Biochemist: The target is a Streptomyces protein of the glyoxalase/bleomycin resistance protein/dioxygenase superfamily: MPGMLRIHGTRGRPGTPSRPAPPRPTPNGCGPIAAAGAPADDRFMISGAHVVLYTRDAEADRAFLKDVVGFEHVDAGGGWLIFKLPPAEIAVHPTTGEPQHEVYLMCDDLTHTLTTLEDRGAEISRAITDQGWGLLAAVRLPSGTELPLYEPRHPTAHGDSP

The starting binder is an antibody Fv, numbered sequentially along each chain: VH: QVQLQQSGPRLVRPSQTLSLTCAISGDSISSESSYWSWIRQSPSRGLEWLGRTLYGFGWYNDYAVSVKSRITVNPDTSRNQFTLQLNSVTPEDTALYYCARAFSETLLTVPYFDYWGQGTLVTVSS VL: QSALTQPASVSGSPGQSITISCTGTSSDVGSSIYVSWYQQHPDKAPKVLLYENNKRPSGVSSRFSGSKSGNTASLTISGLQAEDQADYHCSSPSIRVPYVFGGGTKLTVL

Backbone model:
């Protein structure tokens, strides 16, 4: 298991201040710092992520996320539940095989989380292992696929809690 | 092609430290997909996993419960090798010792031992 | 005592299929077993045949296949050949350590 990959490392703050010489004022003495009259737009260009789990038994897996995991949700129509996730992060890992995307659910206490899920009827498909970067396990969805869970030991993008 | 080359003494006295080295070619000891283990084999006990080192967020080690108080596995990134130290040996530590790479393609899959060293028969005897 | 139980020996004639079992307890391996299989000829290091119960690394013959049921994994060798005479080992993660090995199975080709 590689170490955590930071979501786009922030480059260090801008180097020494790049202070251009102020423009010579025309008769009004006003120098442009930003476009005059344009509203500032501080929203990031990406506002969220929509994660899709493809499954051979969507109704059973939705019920699992709803009743066993306990995610809040909205119904997009006809029982198409869309679940609310806690804050998320993206990491990039090298592979020598087919490129792929995976979803790992994070938690603060993996042992307690697995005990709770098992009490609610989840099957533990992979027992806890220590990978260095975190404790890792998996539960089996009713469709038969696995849902990995881990407790990080690396800094996370939304907080620092190893 | 990955190759693991073992070195170290074949005779160790009781109460001494058994030390073995595994040199790696064709892969990096810091590879994010690789785990580096020591495994021993004897007629009475079969294969016995002893411990590993891995690079995750820093260096981590795992050791078998049976040897945990006596074992150390150390990476050496400058020489691309890792070592076994087993302290306070007894004749029961006599075995054929292997180093091995365990490989995992994804974070979830169980790593498997795809490359092994040639083996070193270590005898612990007065 | 090994956490994984294998038969001590099995035998078969050329052309037959044979199966070697590897069984863990739920207290040691949990509710599912994820086994790797290794072949070892005399005086040689083990060589991996299967991982994750039934996946074959590149270069391993399709005569080697695997399955599981509960906490028992099985290795099947079809079309048995003289060179299949070897020791066979299973391994799995356990609750306490990343790997345990079974006791090994000696396969004799008659």
């Amino acid at each position: 298991m590689p170490g955590m990959l930071r979501i786009h490392g922030t480059r260090g703050r801008p180097g020494t201040p790049s202070r251009p010489a102020p423009p010579r004022p025309t008769p009004n003495g006003c120098g442009p710092i930003a476009a005059a009259g344009a509203p500032a737009d501080d929203r990031f260009m990406i506002s969220g992520a929509h994660v899709v789990l493809y499954t051979r038994d969507a109704e059973a897996d939705r019920a699992f996320l709803k009743d066993v995991v306990g995610f809040e949700h909205v119904d997009a129509g006809g029982g198409w539940l869309i679940f609310k996730l806690p804050p998320a992060e993206i990491a990039v890992h090298p592979t020598t095989g087919e490129p792929q995307h995976e979803v790992y659910l994070m938690c603060d206490d993996l042992t307690h989380t697995l005990t709770t899920l098992e009490d609610r009827g989840a099957e533990i498909s992979r027992a806890i292992t220590d990978q260095g970067w975190g404790l890792l396990a998996a539960v089996r969805l009713p469709s038969g696929t696995e849902l990995p869970l881990y407790e990080p030991r690396h800094p996370t993008a939304h907080g620092d809690s190893p | 092609q990955v190759q693991l080359q073992q070195s170290g003494p074949r005779l160790v006295r009781p109460s001494q430290t058994l030390s073995l080295t595994c040199a790696i070619s064709g892969d990096s000891i810091s590879s994010e997909s690789s785990y580096w283990s020591w495994i021993r084999q004897s007629p009475s006990r079969g294969l016995e996993w002893l411990g590993r080192t891995l690079y995750g967020f820093g260096w981590y080690n795992d050791y078998a419960v049976s040897v945990k108080s006596r074992i150390t596995v150390n990476p050496d990134t400058s020489r691309n090798q890792f070592t076994l130290q087993l302290n306070s040996v007894t004749p029961e530590d006599t075995a054929l010792y292997y180093c091995a790479r365990a490989f995992s393609e994804t974070l979830l899959t169980v790593p498997y031992f795809d490359y092994w060293g040639q083996g070193t028969l270590v005898t612990v005897s007065s | 005592q090994s956490a994984l139980t294998q038969p001590a020996s099995v035998s078969g004639s050329p052309g037959q299929s044979i199966t070697i079992s590897c069984t863990g307890t739920s207290s040691d391996v949990g509710s599912s077993i994820y086994v790797s299989w290794y072949q070892q000829h005399p005086d040689k290091a083990p060589k991996v045949l299967l991982y994750e119960n039934n996946k074959r690394p590149s270069g391993v013959s399709s005569r080697f296949s695997g399955s599981k049921s509960g906490n028992t994994a099985s290795l099947t060798i079809s079309g048995l050949q003289a060179e299949d005479q070897a020791d066979y080992h299973c391994s799995s993660p356990s609750i306490r350590v990343p790997y345990v090995f079974g006791g090994g199975t000696k396969l004799t080709v008659l």

Where do they meet?

Structural biologist: Heavy-chain CDR-H3 lies against target H93, Y104, W133 and L136, with CDR-H2 beside the target loop around D130. The light chain faces target I124, R126, R140 and E146. All structures and binding outcomes here are predictions, with no measurements behind them.

Biochemist: Light-chain Y34, in CDR-L1, rests on target R126 and hydrogen-bonds to R140 and E146. If I drop Y34S from the panel, do I miss a better binder?

Structural biologist: No, drop it; predicted binding declines sharply. No reliable bound arrangement emerges, so I can only infer that serine is too short to replace the ring's contacts.

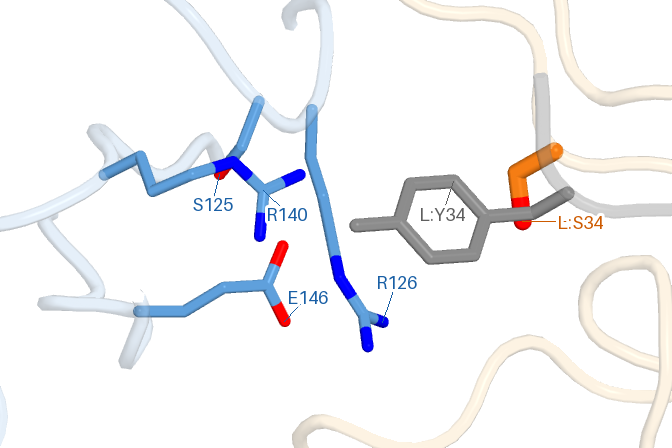
Light-chain Y34S, with the old side chain gray, the new one orange, and target S125, R126, R140 and E146 blue. In every panel, a dashed line is a polar contact in that particular model; the discussion ignores those that don't recur across predictions.

Biochemist: Light-chain P93, in CDR-L3, has no consistent target contact. Does binding survive P93N intact?

Structural biologist: Yes, and it is predicted to improve, making this the reference, the design that subsequent rounds build on. Asparagine only grazes target T129, but the binder shifts. Heavy-chain E32 gains a backbone hydrogen bond to target H93, heavy-chain Y60 meets target W133, and light-chain S32 meets target I124. Hydrogen bonds to target I124 and R140 go, as does packing on target P2. Removing proline may let the loop settle differently.

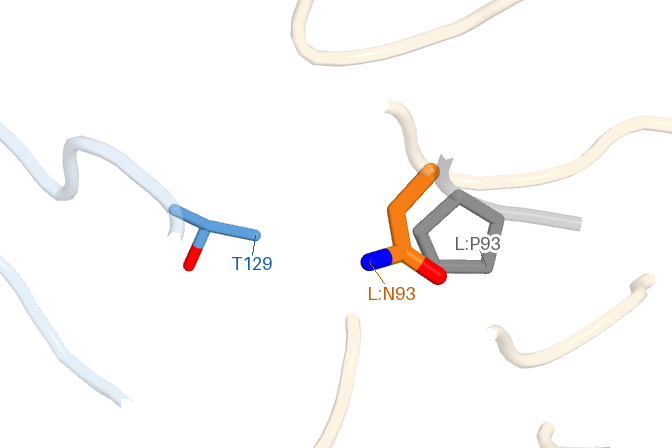
Light-chain P93N beside target T129.

Biochemist: Light-chain Y34 now hydrogen-bonds to the target S125 backbone and still rests on R126. Does Y34D hold the target more firmly than the reference?

Structural biologist: No, less firmly, by prediction. Aspartate forms a salt bridge with target R126, and heavy-chain V110 reaches target T129. However, heavy-chain L108 loses its backbone hydrogen bond to target R126, and heavy-chain T106 leaves target E102. The charge pair apparently cannot make up for so short a side chain.

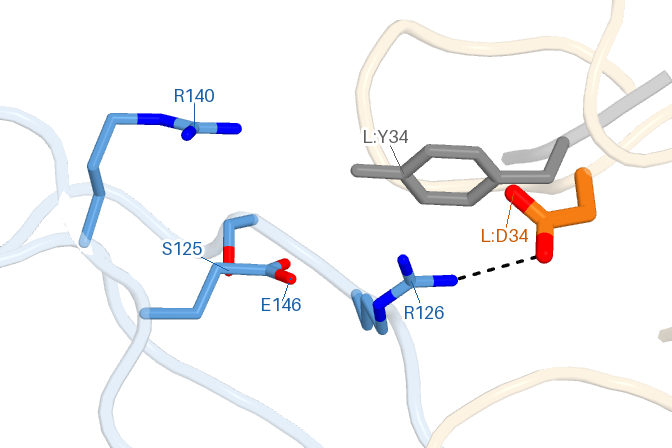
Light-chain Y34D with target S125, R126, R140 and E146.

Biochemist: Heavy-chain L108, in CDR-H3, nestles among target Y104, R126, L136, E146 and P148, with backbone hydrogen bonds to the first two. Is L108N bad news for binding?

Structural biologist: Yes, the prediction is very bad news, with no trustworthy placement of the binder. A polar amide probably suits this largely nonpolar pocket poorly.

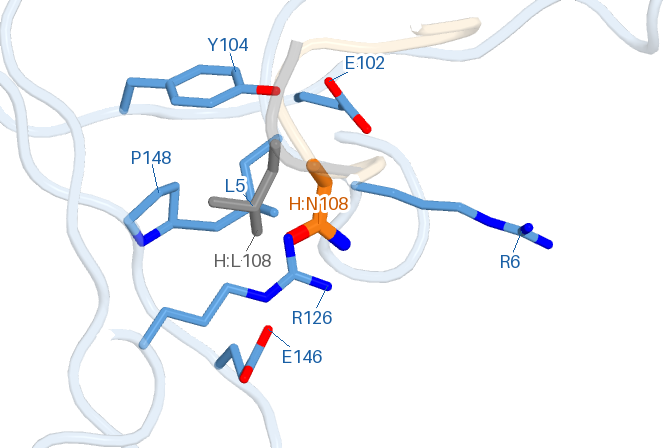
Heavy-chain L108N amid target residues including Y104, R126, E146 and P148.

Biochemist: Back to light-chain Y34, on target S125 and R126. Tighter or looser after Y34E?

Structural biologist: Neither, really, as modelled, so tyrosine stays. Glutamate pairs with target R126, while heavy-chain T106 again leaves target E102. Being longer than aspartate may let it form the salt bridge without disturbing heavy-chain L108.

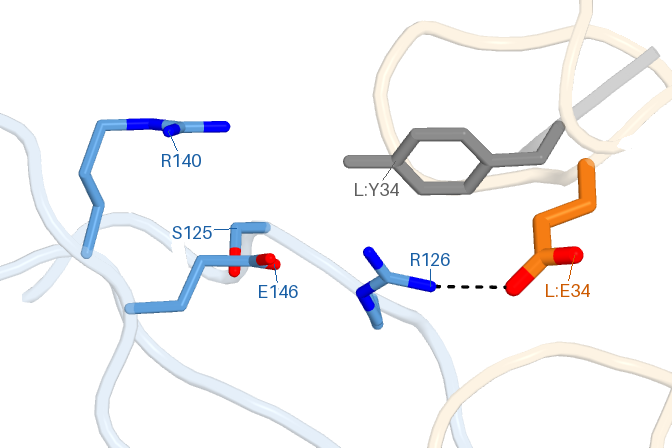
Light-chain Y34E with target S125, R126, R140 and E146.

Biochemist: Heavy-chain E32, in CDR-H1, touches target H93 and makes a backbone hydrogen bond there. Would dropping E32Y mean missing a better binder?

Structural biologist: No, it is expected to bind about the same. Tyrosine only brushes target H93, and the binder shifts. Heavy-chain L108 gains target A138, while heavy-chain L107 loses target H93 and light-chain S32 loses target S125. These changes may roughly cancel.

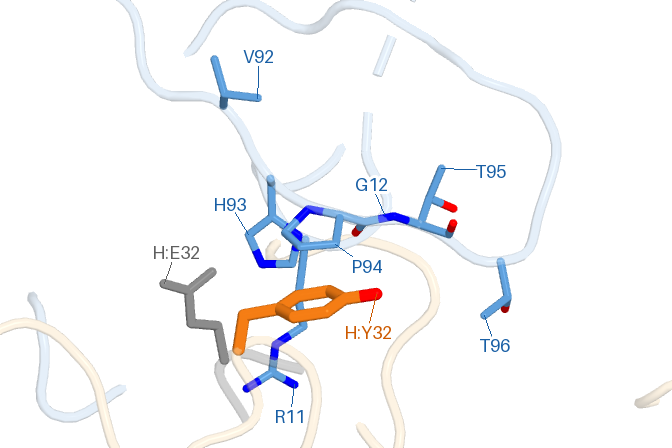
Heavy-chain E32Y near target residues including V92, H93 and P94.

Biochemist: Does binding survive light-chain Y34R, replacing the tyrosine that contacts target S125 and R126?

Structural biologist: Yes, and computed binding improves, so this becomes the reference. Arginine keeps both contacts and adds a salt bridge to target E146, though light-chain S32 leaves target S125. Its reach and that bridge seem to outweigh repulsion from target R126 and R140.

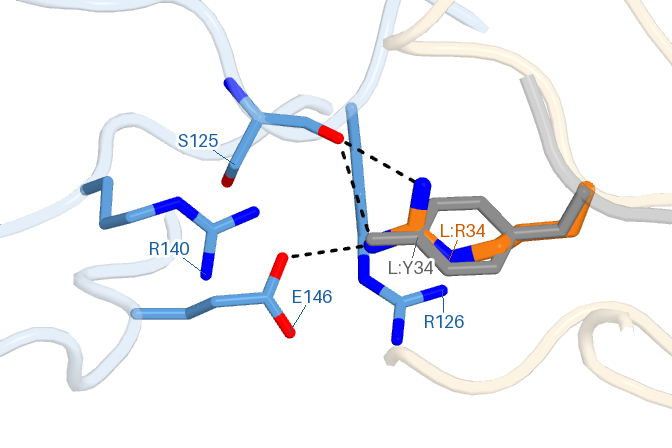
Light-chain Y34R with target S125, R126, R140 and E146.

Biochemist: Heavy-chain T109, in CDR-H3, just skims target R126. Does T109Q leave the target bound more firmly?

Structural biologist: No, just as firmly in the prediction. Glutamine also hardly meets target R126, suggesting that neither side chain contributes much.

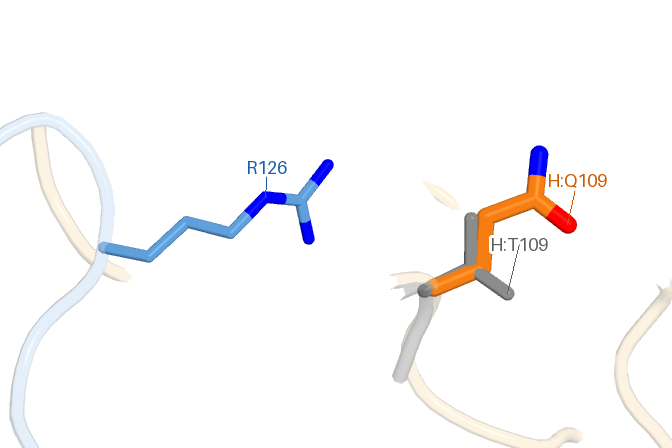
Heavy-chain T109Q beside target R126.

Biochemist: In the same loop, heavy-chain L107 presses against target H93, Y104 and W133. Is L107I bad news?

Structural biologist: No, neither good nor bad for predicted binding. Isoleucine keeps those partners and picks up target L136, which heavy-chain L108 loses. The contact seems merely to pass between neighbours.

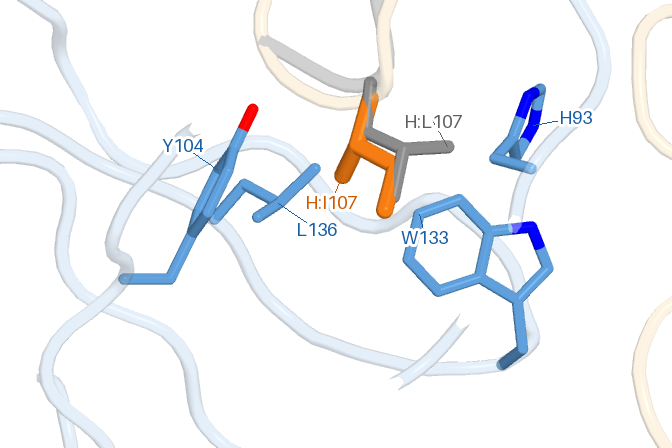
Heavy-chain L107I with target H93, Y104, W133 and L136.

Biochemist: Light-chain E52, in CDR-L2, forms a salt bridge with target R126. Tighter or looser after E52W?

Structural biologist: Far looser, by prediction, and no dependable complex emerges. Tryptophan cannot supply the negative charge, and its bulk may also crowd the site.

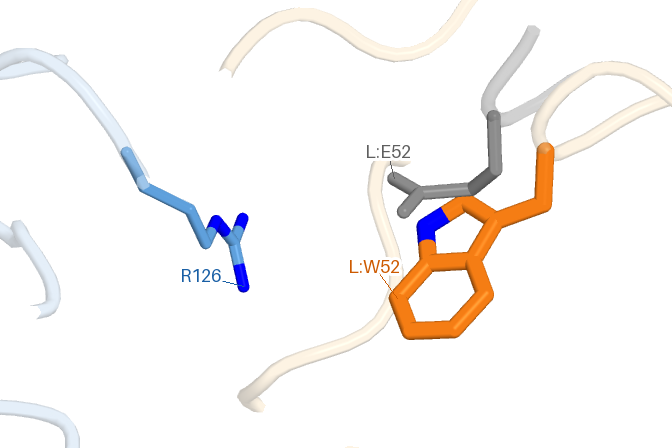
Light-chain E52W beside target R126.

Biochemist: Heavy-chain G56, in CDR-H2, scarcely reaches target W133. I'm tempted to drop G56I. Would I miss a better binder?

Structural biologist: Yes, keep it; it is predicted to bind better and becomes the reference. Isoleucine lies against target W133, heavy-chain Y35 gains a hydrogen bond to that tryptophan, and heavy-chain E32 contacts target P94. The substitution probably fills space that glycine leaves empty beside the ring.

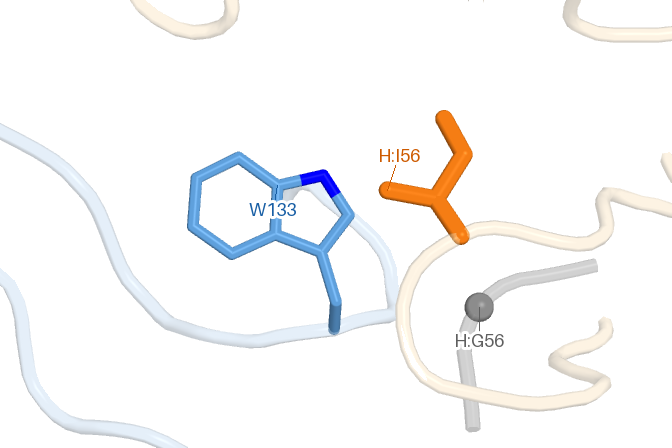
Heavy-chain G56I beside target W133.

Biochemist: Heavy-chain R52, also in CDR-H2, hydrogen-bonds to the target D130 backbone. Does binding survive R52K intact?

Structural biologist: No, modelled binding weakens. Lysine makes only glancing contact with target D130, and heavy-chain Y35 loses its hydrogen bonds to target Q131 and W133. Since the charge is unchanged, arginine's reach and hydrogen-bonding geometry probably matter.

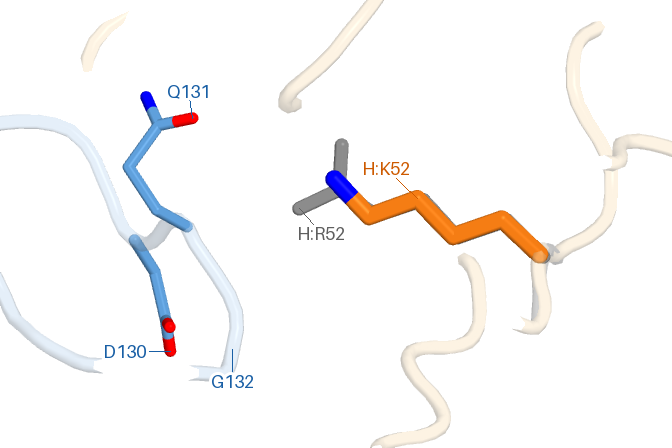
Heavy-chain R52K with target D130, Q131 and G132.

Biochemist: Heavy-chain T106, in CDR-H3, sits against target E102. Does T106K hold the target more firmly than the reference?

Structural biologist: No, about as firmly, as computed. Lysine forms a salt bridge with target E102, and both touches and hydrogen-bonds to target Q100. Heavy-chain E105 also bonds to the target G97 backbone. The added contacts don't explain the flat outcome; perhaps the cost of shedding water offsets them.

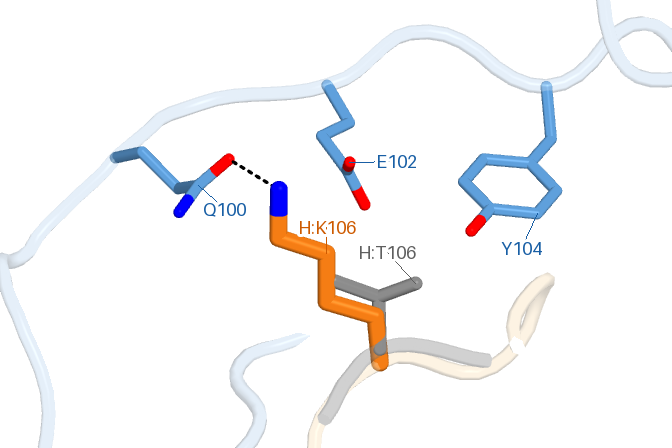
Heavy-chain T106K with target Q100, E102 and Y104.

Biochemist: Heavy-chain L108 now contacts target Y104, R126, L136 and P148. Is L108F bad news?

Structural biologist: No, predicted binding is much the same. Phenylalanine keeps those contacts and both backbone hydrogen bonds, and reaches target A138 and E146. The pocket seems to accept a larger hydrophobic group without rewarding it.

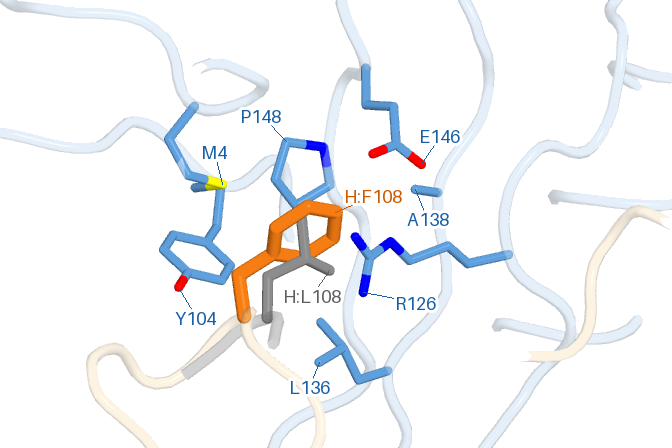
Heavy-chain L108F amid target residues including Y104, R126, L136, A138, E146 and P148.

Biochemist: Light-chain I95, in CDR-L3, leans on target I128. Tighter or looser after I95F?

Structural biologist: Neither, really, in the prediction. Phenylalanine also covers target I128, so either nonpolar side chain apparently serves.

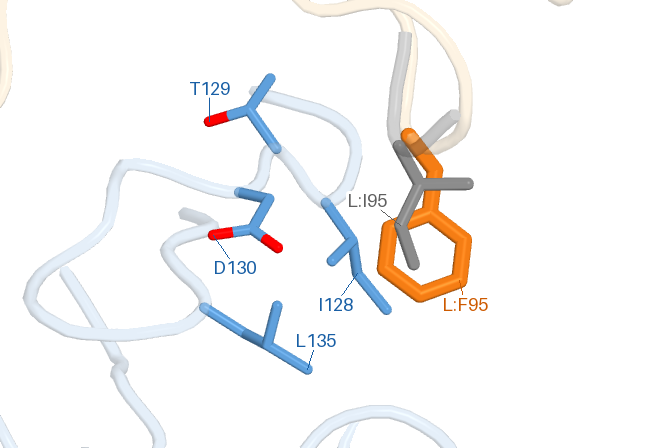
Light-chain I95F with target I128, T129, D130 and L135.

Biochemist: Which design ranks best overall?

Structural biologist: The one carrying light-chain P93N and Y34R with heavy-chain G56I: VH: QVQLQQSGPRLVRPSQTLSLTCAISGDSISSESSYWSWIRQSPSRGLEWLGRTLYIFGWYNDYAVSVKSRITVNPDTSRNQFTLQLNSVTPEDTALYYCARAFSETLLTVPYFDYWGQGTLVTVSS VL: QSALTQPASVSGSPGQSITISCTGTSSDVGSSIRVSWYQQHPDKAPKVLLYENNKRPSGVSSRFSGSKSGNTASLTISGLQAEDQADYHCSSNSIRVPYVFGGGTKLTVL

Its predicted binding is far better than the starting design's, with moderate confidence in the modelled interface.

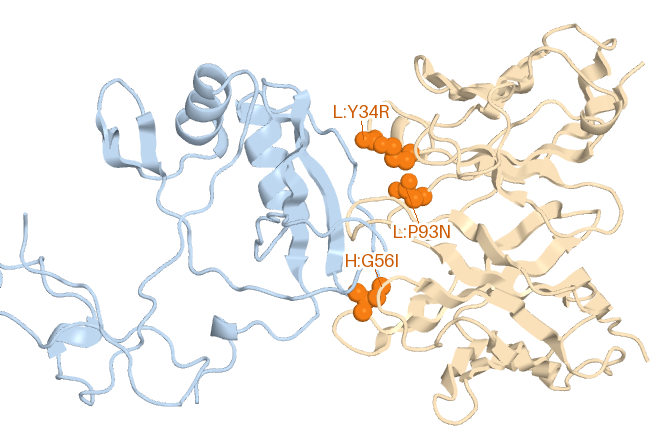
The whole final complex, with the target pale blue, the binder pale orange, and side chains that differ from the start as orange spheres.

Biochemist: What does this target want from a binder?

Structural biologist: The predictions favor a hydrophobic centre with well-placed polar contacts around it. That means leucine or phenylalanine at heavy-chain 108 against target Y104, L136 and P148, leucine or isoleucine at heavy-chain 107, and isoleucine at heavy-chain 56 against target W133. Around these, they favor light-chain E52 paired with target R126, light-chain R34 reaching target E146, and heavy-chain R52 bonding to the target D130 backbone. Asparagine outranks proline at light-chain 93, perhaps through how the binder sits.

The substitutions tried at heavy-chain 32, 106 and 109 and light-chain 95 make little predicted difference. The predictions argue against short side chains at light-chain 34, a polar amide at heavy-chain 108, a bulky neutral ring at light-chain 52, and even the conservative change to lysine at heavy-chain 52.